A surface that sets charged side chains beside exposed backbone poses an awkward problem: a binder has to cover it closely enough to displace water, yet supply partners for the polar groups it buries. This site on the Holliday junction resolvase from Azeevirinae was such a surface, with arginines projecting from a helix and a strand next to loops rich in small residues.

The target sequence was: MSANKAKGTAWETDLVKFFRAHGIPARRVAQEGFLDSGDLHGLSPFVGQAKNYKSWEEAIRLGLDGAEKQKVNAGEPFGVAFVKRVRRGVGQGYAVMTVQTFADLLRRLYRAEDGIQRE

The starting design, a helical minibinder of 91 residues, was: MSREERNRESAERLEAELAEMGRNASPKDQIAAEYYQEFARRVRESGSIDGAEELLDELDAELQRETGGFTPLGNRMYIAAWLMQYDAQHA

Here is the predicted structure of the unmutated complex.
């Protein structure tokens, strides 16, 4: 197992534990047609890619590209990349999304807070 | 209401929800519904949530081996099951 693959697997495991401790049912599952790259699920409305790379630019780009490809098969509207920070706790890692995804998420949040008032 | 009674009622609601989600679902999703209903049934019969997260993970692993992977509907069933046990443990 390459050093990057081993570090990525550990990062995915840490993320699952972190999310579950916060009441979020994160898990890793194999998907049809995918390798064992460690896709993160249970994060609706997101599907997640976890990257532990030296280059944050590479982690963001490859992580978001991967999540954007997976979201259709996952039945999720949004992709997110989780980027590990050296010598930081799991919750101090970055959750990176496109600006479009962020806008769509805000719109959903506004609708949830204004649901009764939209008649 | 006792903790056991609350757990049984929560498991009953989950069981009914999973049956509805599996109605007219694809064959793969019907199998998923059966696995997560088995989880709910075990909680209902025992009245205990002790070790439920581990039980769910074990049944999910068996499901993945049988069906060979993920479906969006199966994932929603999993989320419902996991949240039921989490909420019951933190009630």
């Amino acid at each position: 197992m390459s050093a990057n693959k081993a570090k990525g697997t550990a990062w995915e495991t840490d993320l699952v534990k972190f999310f579950r401790a916060h009441g979020i049912p994160a898990r890793r599952v194999a998907q049809e047609g995918f390798l064992d790259s460690g896709d993160l699920h249970g994060l609706s409305p997101f599907v997640g890619q976890a990257k532990n790379y030296k280059s944050w630019e590479e982690a963001i780009r490859l992580g978001l590209d991967g999540a954007e490809k997976q979201k259709v098969n996952a039945g999720e509207p949004f992709g997110v990349a989780f980027v590990k920070r050296v010598r930081r706790g799991v919750g101090q890692g970055y959750a990176v999304m496109t600006v479009q995804t962020f806008a769509d998420l805000l719109r959903r949040l506004y609708r949830a807070e204004d649901g009764i008032q939209r008649e | 209401m006792s903790r056991e009674e609350r757990n049984r009622e929560s498991a009953e609601r989950l069981e009914a929800e999973l049956a509805e989600m599996g109605r007219n679902a694809s064959p793969k999703d019907q199998i998923a519904a059966e696995y997560y209903q088995e989880f709910a049934r075990r909680v209902r019969e025992s009245g205990s949530i002790d070790g439920a997260e581990e039980l769910l993970d074990e049944l999910d692993a068996e499901l993945q081996r049988e069906t060979g992977g993920f479906t969006p509907l199966g994932n929603r069933m999993y989320i419902a099951a996991w949240l039921m046990q989490y909420d019951a443990q933190h009630a």

Structures and outcomes alike were computed, not measured, with each effect resting on how a prediction rated the interface. Each candidate carried one substitution in the template, meaning the best design up to that point.

At the start, the binder's third helix supplied salt bridges, from E53 and D57 to target R20 and from D60 to target R27. Binder F70, in the following loop, rested against target V29, H41 and A74. The fourth helix laid Y78, I79, W82 and Y86 across the target loop around P25, while its N75 hydrogen-bonded to target R27.

The first candidate, F70Y, left predicted affinity essentially unchanged. The ring kept its place against target V29, H41 and A74, and the tyrosine added a hydrogen bond to the backbone of that alanine. A hydroxyl gives up water to make such a bond, so gain and cost may have cancelled. The template kept F70.

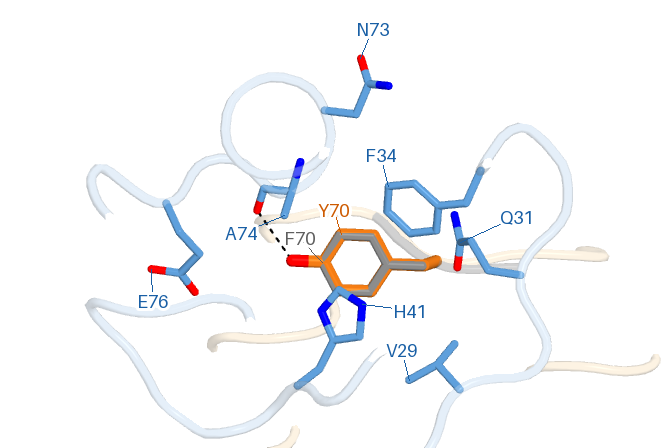
F70Y near target V29, H41 and A74, with the old side chain in gray, the new one in orange and target residues in blue. These views use one predicted model apiece and draw its polar contacts as dashes; the description keeps to bonds found in a majority of the models.

L83M, in the fourth helix, also ranked level with the template. Leucine had only grazed target G23 and P25, whereas the longer, more flexible methionine settled against the proline. That extra contact apparently counted for little, and the substitution was not retained.

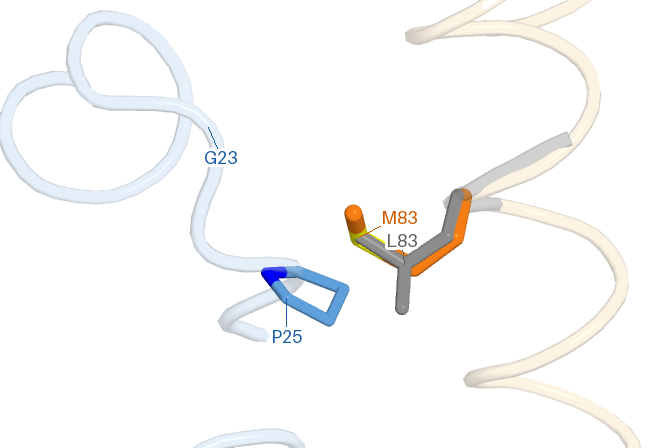
L83M beside target G23 and P25.

For D57F, the predicted effect was negative. This third-helix aspartate had formed a salt bridge with target R20, and with phenylalanine there the binder could not be placed reliably on the target. An aromatic ring can stack on arginine, but here it probably could not make up for the missing charge.

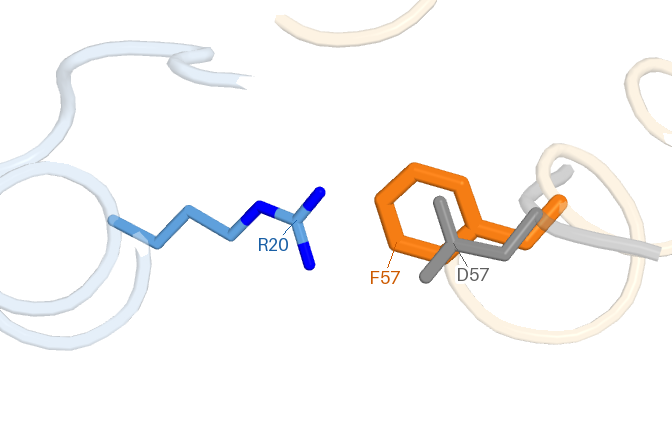
D57F with target R20.

R76N was predicted to bind worse. The arginine, on the binder's fourth helix, had no consistent partner on the target in this template, and the asparagine variant gave no dependable binding arrangement. The contacts did not explain the loss, and the starting design remained the template.

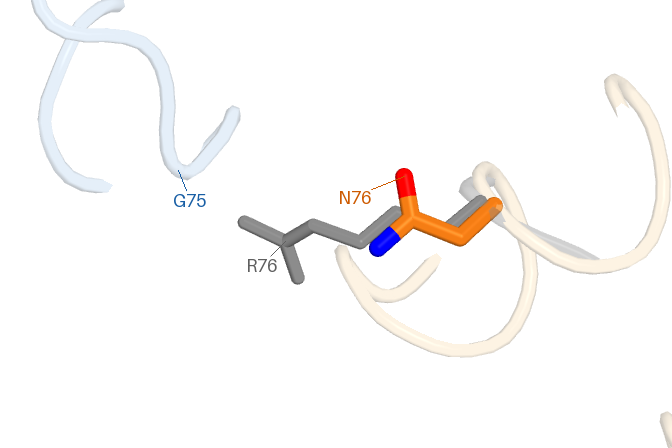
R76N near target G75.

With Y78W, predicted affinity was far higher. The tyrosine, on the fourth helix, had hydrogen-bonded to target R20 and lain against target P25 and R27. Tryptophan instead packed against both arginines and made a hydrogen bond to the backbone of target P25, while binder N75 gained one to the backbone of target G42. The indole plausibly suited this spot because it offers a broad face to arginine side chains and an NH to an exposed carbonyl. This candidate became the template.

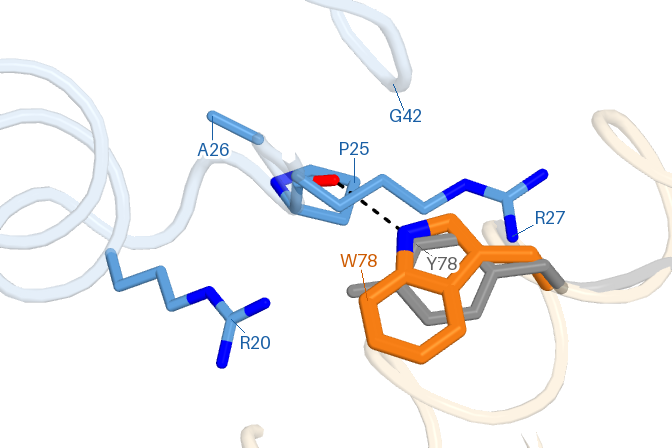
Y78W among target R20, P25, R27 and G42.

N75T ranked far lower than the new template. The asparagine had linked the fourth helix to both target R27 and the backbone of target G42; with threonine, the binder's placement became uncertain. A shorter side chain, branched close to the backbone, probably could not reach the same partners. The template kept N75.

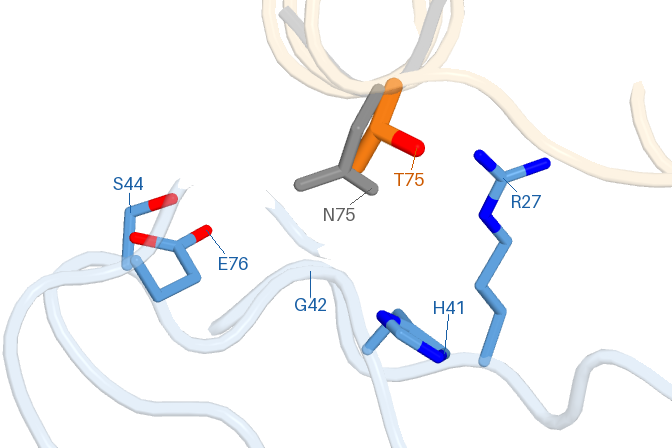
N75T laid onto the earlier design's pose, near target R27, H41 and G42.

The predicted effect of I79L was strongly negative. Isoleucine at this fourth-helix position had touched target P25 and G42, but leucine retained only the proline. Binder N75 also lost its bond to the target G42 backbone, and binder L83 lost contact with target P25. New packing of binder D60 against target R27 and a hydrogen bond from binder Q64 to the target A30 backbone did not compensate. Moving the branch point outward may have altered how the helix sat.

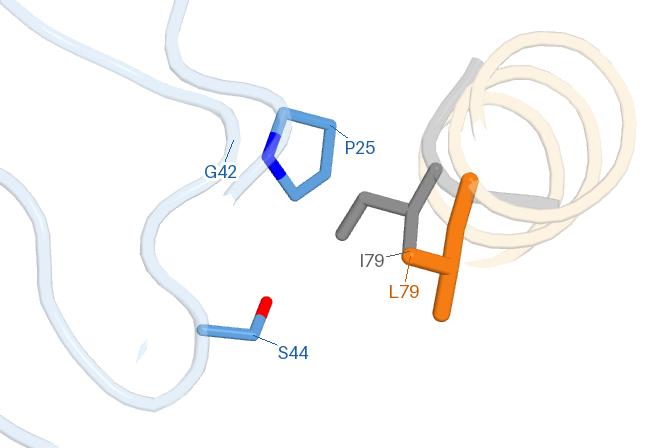
I79L with target P25, G42 and S44.

At the same position, I79T was predicted to bind better, and it was carried forward alongside W78. Like leucine, threonine kept the contact with target P25 and gave up the one with target G42, and the bond from binder N75 to that glycine again disappeared. Those shared losses could not explain the opposite outcomes. One possibility is that the position preferred branching at the beta carbon, as in isoleucine and threonine, with the smaller, more polar residue fitting more comfortably near target backbone.

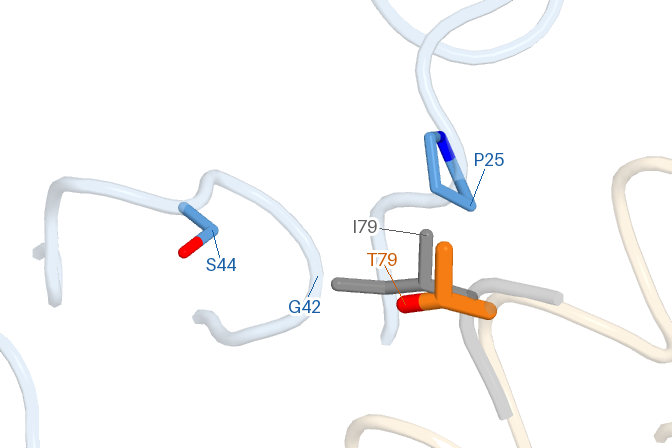
I79T with target P25, G42 and S44.

P72L lowered predicted affinity. At the beginning of the fourth helix, proline had fitted against target A74 and G75. Leucine, although larger, merely brushed these residues and target N73, and binder T79 lost its packing against target P25. The compact, rigid ring may have helped seat the end of the helix, and it stayed in the template.

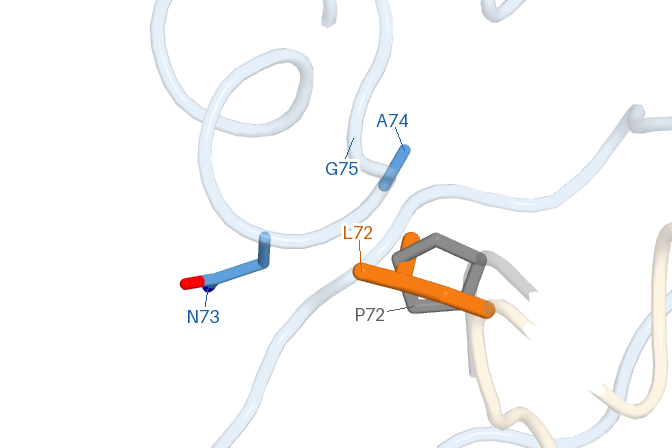
P72L beside target N73, A74 and G75.

On the third helix, E53N ranked lower. The glutamate's salt bridge to target R20 gave way to a glancing contact from the neutral amide. A salt bridge appeared elsewhere, between binder K28 and target E32, but it apparently did not offset the loss.

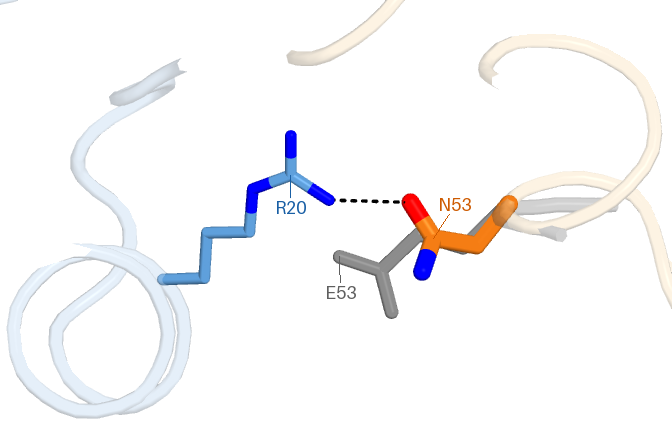
E53N with target R20.

E53D was likewise predicted to bind worse. Aspartate preserved the charge but, being one methylene shorter, made no lasting contact with the target. Taken together, the two substitutions suggested that pairing with target R20 from this position required both a carboxylate and the reach of glutamate. E53 was retained.

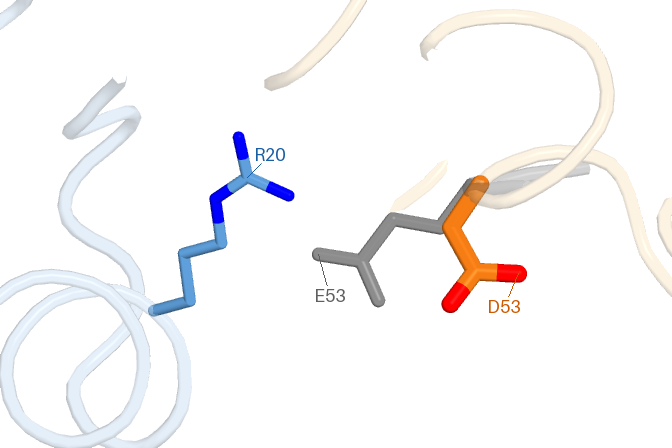
E53D with target R20.

For W82N, predicted affinity was far lower. This fourth-helix tryptophan had spread across target R20, G23, I24 and P25, whereas asparagine reached only the proline. A small polar amide presumably could not replace a broad ring covering both the loop and the neighbouring arginine, and the template kept W82.

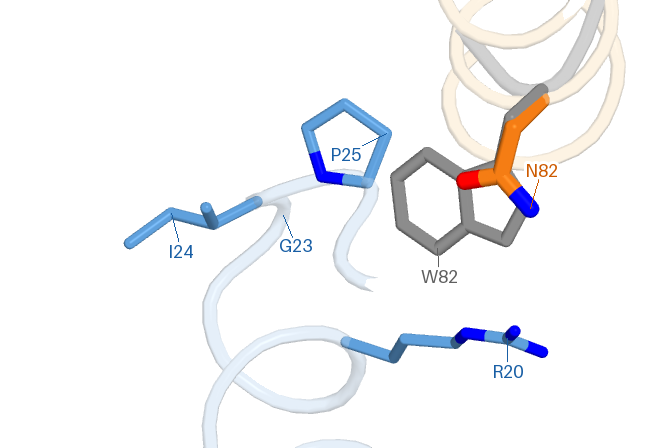
W82N near target R20, G23, I24 and P25.

E66A had a neutral predicted effect. Neither glutamate nor alanine at this third-helix position engaged the target consistently. Binder F70 picked up a contact with target S37 without any evident benefit, and the substitution was set aside.

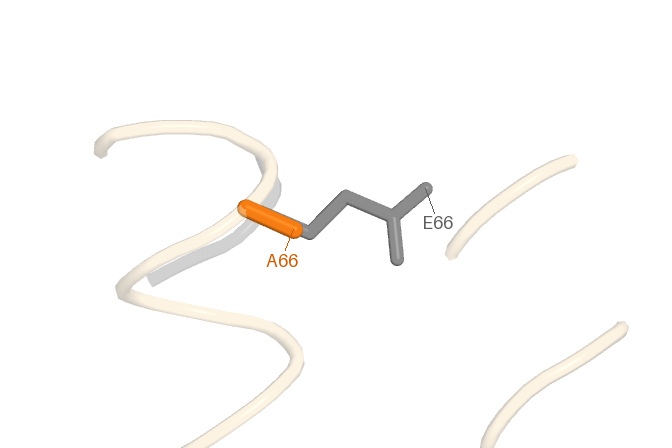
E66A, with no target residue close enough to be drawn.

The candidate carrying E4R ranked about the same as the template and was not adopted. The position lay in the first helix, where neither side chain held a contact with the target, which probably explained why even a charge reversal mattered so little.

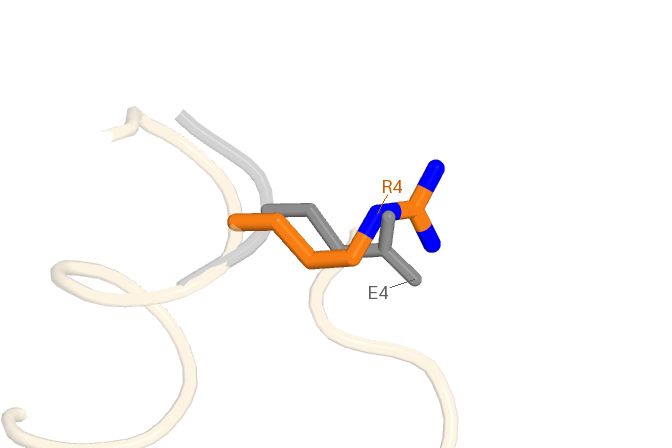
E4R, with no target residue near enough to appear.

The predicted effect of N75D was positive. In the template, asparagine had hydrogen-bonded to target R27. Aspartate turned that interaction into a salt bridge, and also both hydrogen-bonded to and packed against target H41. Unlike the threonine tried earlier, it preserved the length and shape of asparagine, so it probably delivered a complementary charge without disturbing the fit. D75 joined W78 and T79 in the template.

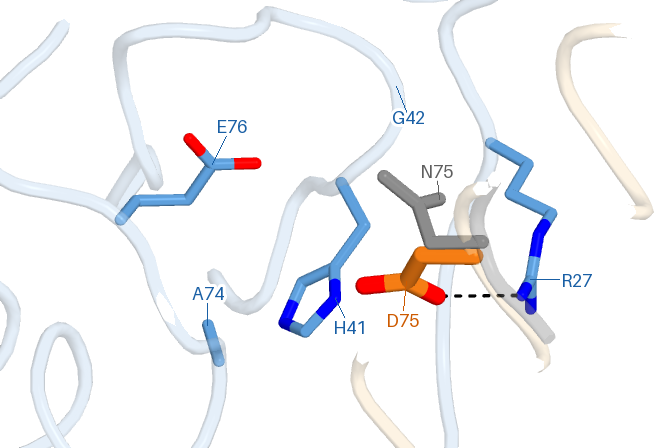
N75D among target R27, H41 and G42.

G68Q made no appreciable difference to predicted affinity. In the loop between the third and fourth helices, glycine and glutamine formed the same main-chain hydrogen bonds with the backbone of target E32 and G33. Because those bonds needed no side chain, glutamine seemed to have little to add, and G68 stayed.

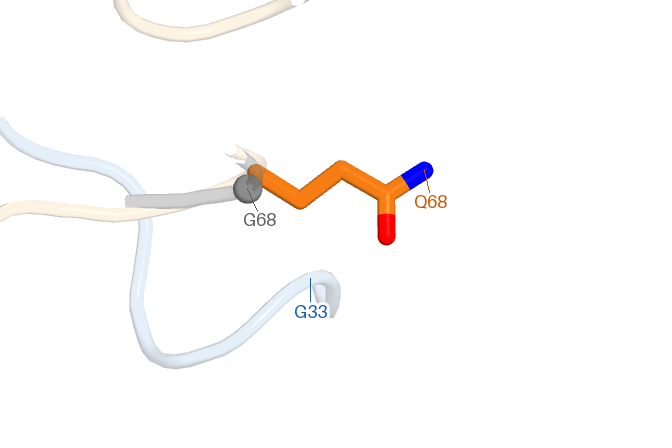
G68Q beside target G33.

The best design overall combined N75D, Y78W and I79T. It was predicted to bind far better than the starting design, and its interface was modelled with confidence. In that complex, binder Q64 hydrogen-bonded to the backbone of target R28 and A30, and binder R76 formed a salt bridge with target E76.

Its sequence was: MSREERNRESAERLEAELAEMGRNASPKDQIAAEYYQEFARRVRESGSIDGAEELLDELDAELQRETGGFTPLGDRMWTAAWLMQYDAQHA

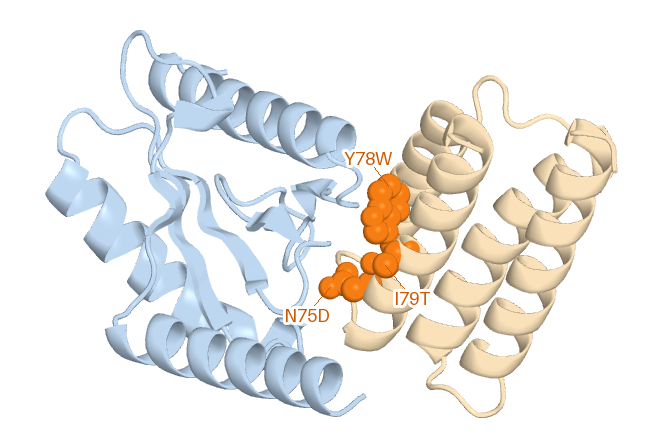
The whole final complex, with the target in pale blue, the binder in pale orange and the side chains that differ from the start as orange spheres.

The predictions favored a binder that met the target's R20 and R27 with both carboxylates and aromatic surface. On the binder, that meant a long acidic side chain at 53 and an acid at 57 facing the first arginine, aspartate at 75 facing the second alongside the untested D60, and tryptophan at 78 touching both. Over the target's P25 loop they favored another broad ring at binder position 82 and a small, beta-branched threonine at 79. Proline was preferred to leucine at 72 and arginine to asparagine at 76, while phenylalanine and tyrosine served equally at 70. They argued against shortening or neutralizing the acids paired with target R20, and most strongly against threonine at binder position 75, leucine at 79 and a small amide in place of the ring at 82.